The target is a bacterial protein of the alkylhydroperoxidase AhpD family: MSEFTLQTPDTAPGAARALLQGAQKQMGFVPNLYANLANAPAALEAYFGLSSQFDKTSFNPVERQVVLLTASVENGCEFCVAAHSMIARKMAKAPDDVVDALRNRTTVPDARLQALSSFTRSMVKERGWVAGAPLEAFLKAGFTHQQALEVVLGVSMKTLSNYANHLTGTLTNKEFSGEAWHRPA

The starting binder is a 122-residue nanobody, numbered sequentially along its chain: QVQLQESGGGLVQPGGSLRLSCSASGSDYFIGPMGWYRQALGKQRELVANIAFAGKTNYIDSVKGRFTISRDNAKNMVYLQMNSLKPEDTAVYFCNAGVSRGFFGPHADEYWGQGTQVTVSS

The site is mostly helical and rich in nonpolar side chains. The binder's CDR1 residues Phe30 and Pro33 meet target Met91 and Gln26. In CDR2, Phe53 and Ala54 form backbone-to-backbone hydrogen bonds with target Gln26 and Met27. In CDR3, Phe103 and Phe104 gather around target Met27, Ile87 and Met91, while Pro106 rests against target Leu19, Gly22 and Phe48.

None of these binders has been made or tested, and all structures and outcomes are computed. Each step makes one or two replacements in the parent, the best design up to that point.

## Step 1: Gly102→Phe

Scoring Gly102→Phe suggests essentially unchanged binding to the target. The CDR3 glycine only grazes target Asp55, whereas the phenylalanine lies against target Phe48 and Ser51. There is room for a ring, but no evident reward, and the starting design remains the parent.

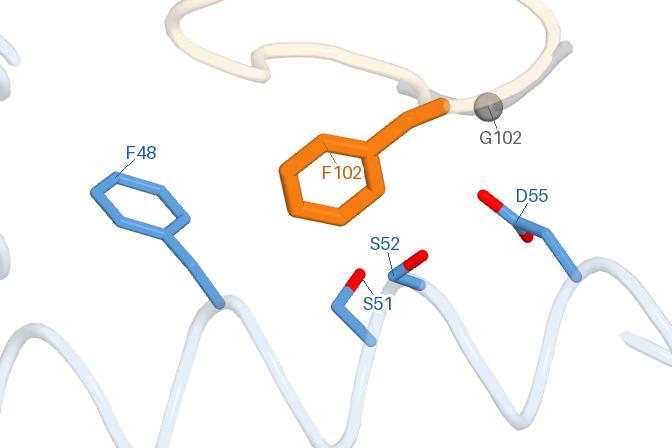
Gly102→Phe near target Phe48, Ser51 and Asp55, with the old side chain in gray, the new one in orange and target residues in blue. Each close-up shows one of several predicted models, with close polar atoms joined by dashes; some don't hold up in repeat predictions, and the text doesn't count them.

## Step 2: Gly102→Ala

For Gly102→Ala, predicted affinity is similar to the parent's. The new methyl group touches target Ser51 and Asp55. Binder Phe104 trades target Met27 for Tyr47 and Ala83, and its backbone hydrogen bond moves from target Tyr34 to Ser51. Binder Pro106 loses target Gly22. These exchanges may cancel out, and glycine stays.

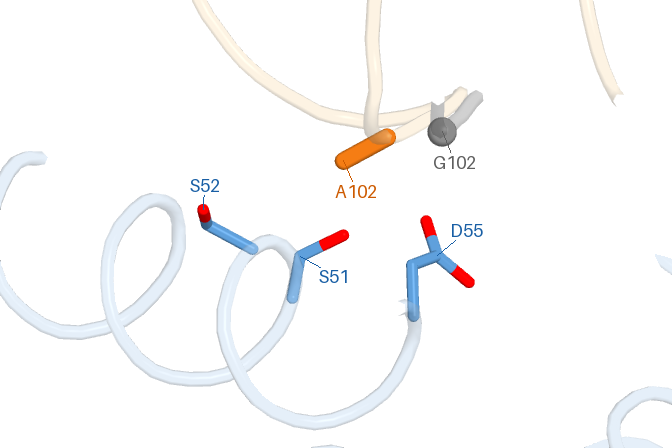
Gly102→Ala beside target Ser51, Ser52 and Asp55.

## Step 3: Gly102→Pro

The Gly102→Pro variant's predicted affinity is maintained. Proline contacts target Ser51 and Ser52, and binder Arg101 gains a salt bridge to target Asp55. With flexible, rigid and bulky residues faring alike, position 102 appears to contribute little. The parent is unchanged.

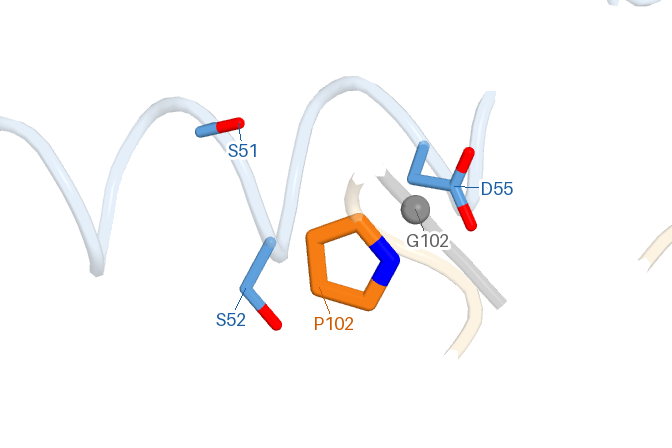
Gly102→Pro with target Ser51, Ser52 and Asp55.

## Step 4: Phe53→Asn

Scoring Phe53→Asn suggests much poorer binding. In the parent, this CDR2 residue leans on target Met91 while its backbone bonds to target Gln26. With asparagine, the binder cannot be placed reliably, so there are no new contacts to read. A small polar amide is probably a poor partner for methionine, and phenylalanine stays.

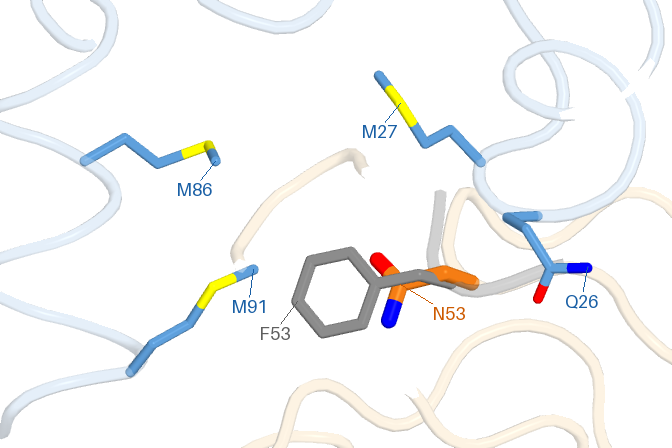
Phe53→Asn with target Gln26, Met27, Met86 and Met91.

## Step 5: Phe53→Gly

With Phe53→Gly, predicted affinity is far lower than the parent's, and again the complex has no dependable arrangement. Glycine could in principle still bond to the backbone of target Gln26, but has nothing to lay against Met91. The ring seems to help anchor the loop, and it is retained.

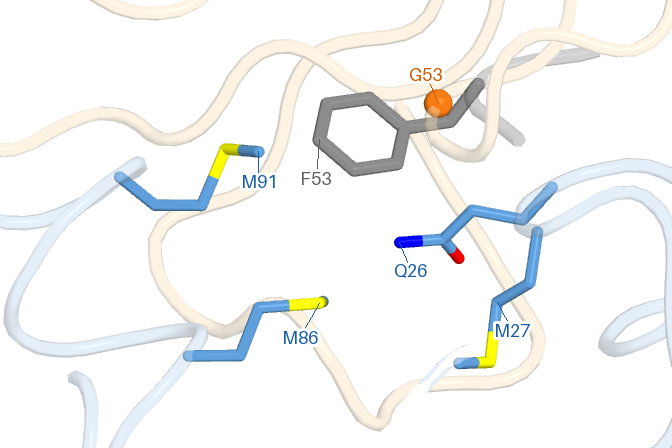
Phe53→Gly near target Gln26, Met27, Met86 and Met91.

## Step 6: Phe53→Trp

The Phe53→Trp variant's predicted affinity increases. Tryptophan keeps the backbone bond to target Gln26 and the contact with Met91, and also reaches Met27 and Met86. Binder Phe104 picks up target Pro31 and Ala83. Flexible, sulfur-containing methionines fit well against aromatic faces, which may explain the gain. This design becomes the parent.

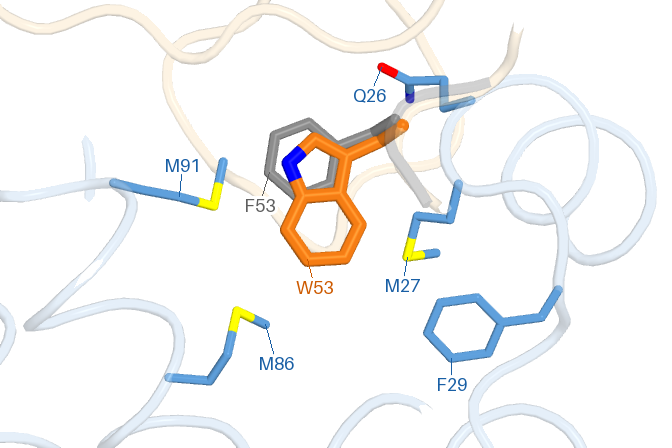
Phe53→Trp among target Gln26, Met27, Phe29, Met86 and Met91.

## Step 7: Phe30→Pro + Pro106→Tyr

Scoring Phe30→Pro + Pro106→Tyr suggests much poorer binding. In CDR1, proline still touches target Met91. In CDR3, tyrosine keeps target Leu19 and Phe48 but loses Gly22. Binder Asp28 also leaves target Pro61, and binder His107 loses its backbone hydrogen bond to target Gln26. Adding or removing a proline can reshape a loop, so either replacement could be responsible. Neither is kept.

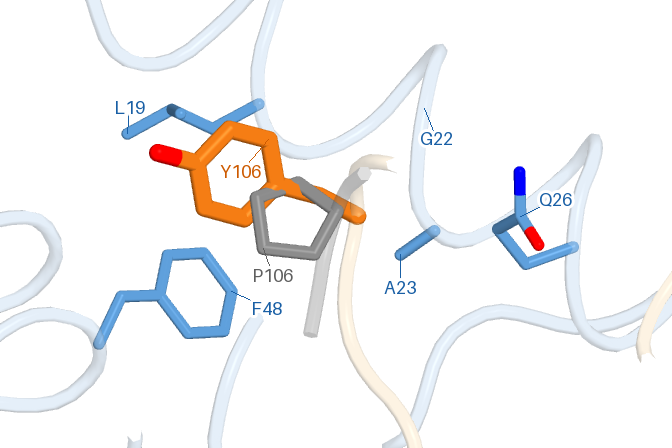
Pro106→Tyr beside target Leu19, Gly22 and Phe48.

## Step 8: Pro33→Leu + Phe103→Tyr

For Pro33→Leu + Phe103→Tyr, predicted affinity is higher than the parent's. Where proline simply touched target Gln26, leucine contacts both Lys25 and Gln26 and hydrogen bonds to Gln26 through its backbone. Unlike proline, it has a backbone NH to donate.

Tyr103 keeps target Ile87 and Met91 but gives up the contacts phenylalanine had in this parent with Met27, Met86 and Phe176. Binder Phe104 gains target Met91 and loses its packing with Pro31, Tyr34 and Ala83. This step alone cannot divide the credit, and both replacements enter the new parent.

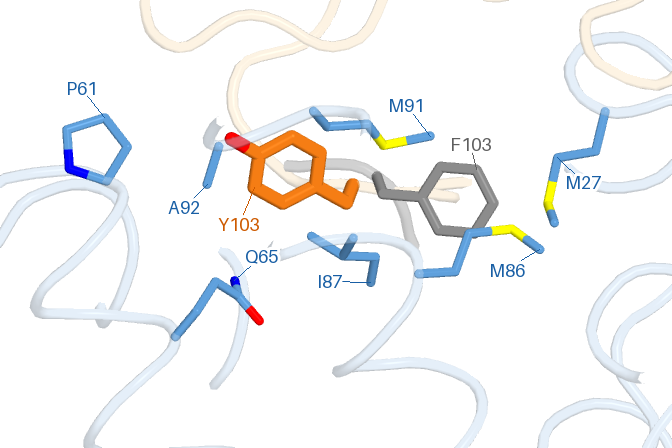
Phe103→Tyr with target Met27, Met86, Ile87 and Met91.

## Step 9: Tyr103→Trp

The Tyr103→Trp variant's predicted affinity holds steady. The larger ring meets the same target residues, Ile87 and Met91, so its extra surface seems to find little to do. Tyrosine stays.

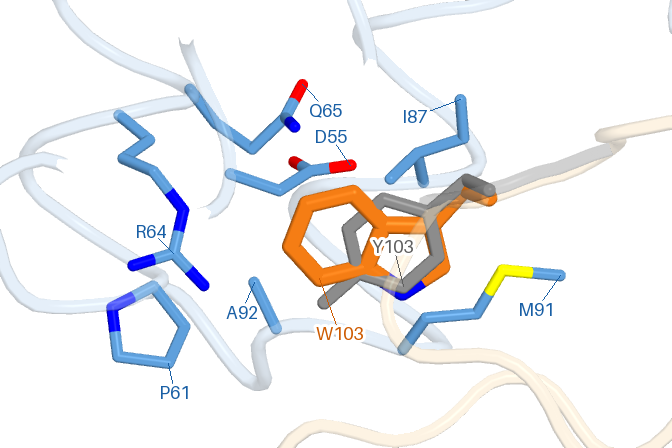
Tyr103→Trp near target Gln65, Ile87 and Met91.

## Step 10: Tyr103→Phe

Scoring Tyr103→Phe suggests little change in binding. The ring keeps target Ile87 but exchanges Met91 for Tyr47, His84 and Met157, and binder Ala74 loses a backbone hydrogen bond to target Lys93. The parent stands. Because this undoes half of step 8 at no clear cost, Leu33 is the likelier source of that gain.

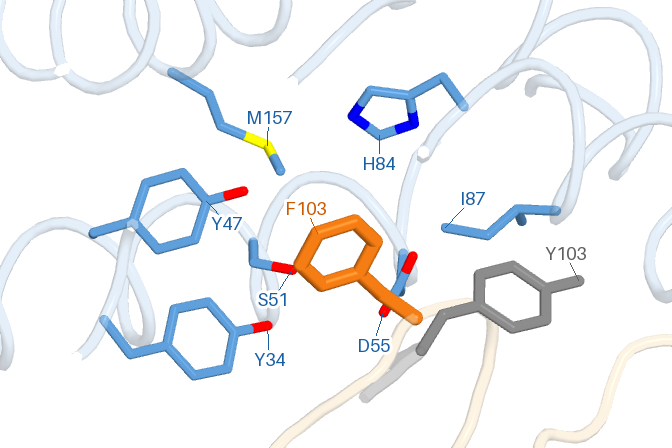
Tyr103→Phe among target Tyr47, His84, Ile87 and Met157.

## Step 11: Leu33→Phe

With Leu33→Phe, predicted affinity is close to the parent's. Phenylalanine still covers target Lys25 and Gln26, but without leucine's hydrogen bonds. Binder Phe104 gains target Met86, while binder Ala74 and Ala108 lose target Lys93 and Gln26, respectively. Covering the hydrocarbon stems of those first two polar side chains may matter more than the bonds do. Leucine stays.

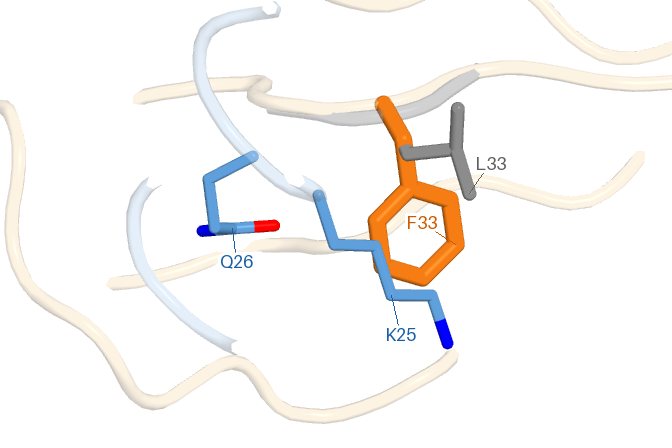
Leu33→Phe against target Lys25 and Gln26.

## Step 12: Gly105→Ser

The Gly105→Ser variant's predicted affinity increases. The CDR3 glycine brushes target Ala23, Gln26 and Phe48, while serine brushes only Gln26. Hydrogen bonds from binder Ala74 to target Lys93 and from binder Arg101 to the backbone of target Asp55 disappear. The contacts do not explain the gain, though serine might steady the loop. This design becomes the parent.

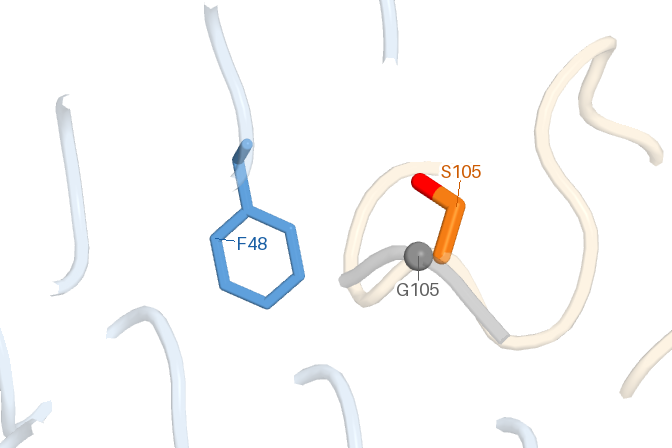
Gly105→Ser with target Phe48.

## Step 13: Trp53→Phe

Scoring Trp53→Phe suggests about the same binding. Phenylalanine keeps the backbone bond to target Gln26 and now reaches Met27, Met86 and Met91, missing only tryptophan's contact with Phe29. Binder Phe30 loses target Met91. Tryptophan stays, but its advantage in step 6 seems to depend on the surrounding loops: here the smaller ring spans the same methionines.

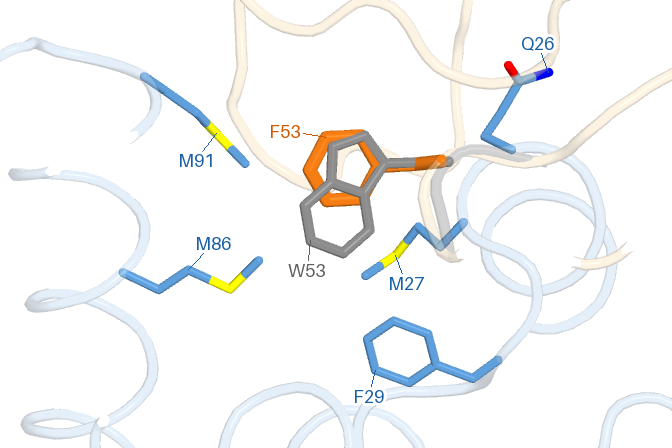
Trp53→Phe among target Met27, Phe29, Met86 and Met91.

## Step 14: Ala52→Leu

For Ala52→Leu, predicted affinity is far lower than the parent's. The CDR2 alanine touches target Met27, and leucine adds Lys25 and Gly28, while binder Ala74 regains its bond to target Lys93. More contacts need not mean a better fit. The branched side chain may crowd the spot where binder and target backbones pair up, so alanine stays.

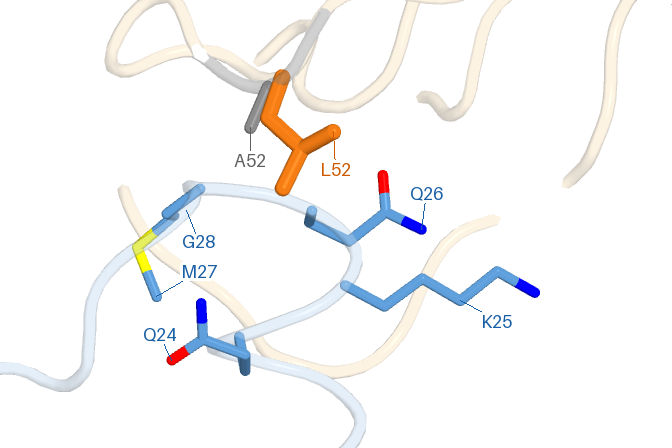
Ala52→Leu beside target Lys25, Met27 and Gly28.

## Step 15: Phe104→Met + Pro106→Tyr

The Phe104→Met + Pro106→Tyr variant's predicted affinity decreases. Met104 keeps target Met27, Ile87, Phe176 and the backbone bond to Tyr34, and adds Pro31, but loses Met86 and Met91. Tyr106 retains proline's partners, target Leu19, Gly22, Ala23 and Phe48. Binder Ala52 loses target Met27. Reduced coverage of the methionines is one plausible cause, and loss of proline's rigidity is another. Neither replacement is kept.

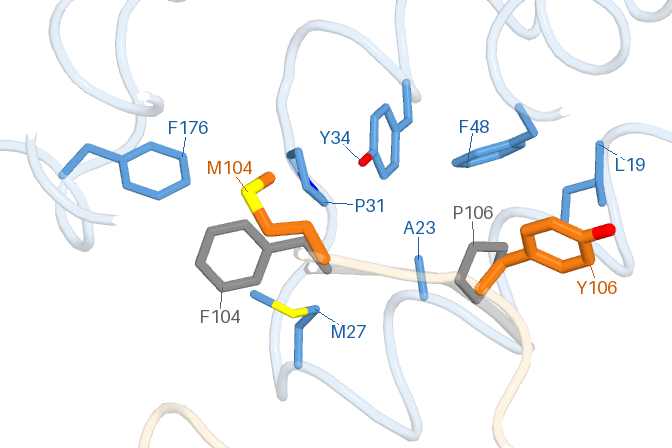
Phe104→Met + Pro106→Tyr with target Leu19, Met27, Tyr34, Phe48 and Phe176.

## Step 16: Leu33→Gly + Pro106→Asp

Scoring Leu33→Gly + Pro106→Asp suggests much poorer binding. Gly33 retains a backbone hydrogen bond to target Gln26 but no longer covers it or Lys25. Asp106 loses target Gly22 and Ala23 and sets a charge against nonpolar Leu19 and Phe48.

Binder Arg101 regains its bond to target Asp55 but approaches the like-charged target Arg64. Binder Tyr103 gains target Ala92, and binder Trp53 loses target Phe29. Lost packing and poorly placed charges could both contribute, and the parent stands.

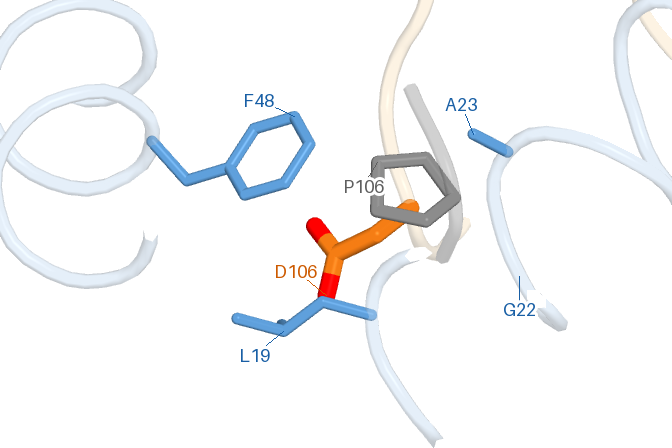
Pro106→Asp beside target Leu19, Gly22, Ala23 and Phe48.

## What this target wants

The best design comes from step 12 and carries Pro33→Leu + Phe53→Trp + Phe103→Tyr + Gly105→Ser. It is predicted to bind far better than the starting nanobody, with a confidently modelled interface.

Its sequence is: QVQLQESGGGLVQPGGSLRLSCSASGSDYFIGLMGWYRQALGKQRELVANIAWAGKTNYIDSVKGRFTISRDNAKNMVYLQMNSLKPEDTAVYFCNAGVSRGYFSPHADEYWGQGTQVTVSS

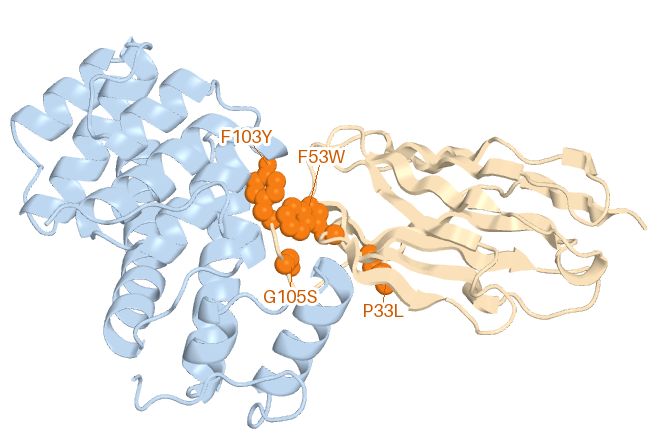
The final complex, with the target in pale blue, the binder in pale orange and side chains that differ from the start as orange spheres.

The predictions favor aromatic side chains around target Met27, Met86, Ile87 and Met91. Binder position 53 wants Trp or Phe, with its backbone and that of Ala54 paired to target Gln26 and Met27. Phe, Tyr and Trp all serve at binder position 103. Binder Phe104 spans the same patch, and Phe30 flanks it, though both were replaced only alongside another residue.

Elsewhere in the binder, the predictions favor Leu or Phe at position 33 over target Lys25 and Gln26, a small alanine at 52, and serine over glycine at 105. Position 102 is tolerant.

They argue against Asn or Gly at binder position 53 and against the bulk of leucine at 52. Keeping binder Pro106 against target Leu19 and Phe48 is also the safer choice: every variant without it has lower predicted affinity, although each carries a second replacement that may share the blame.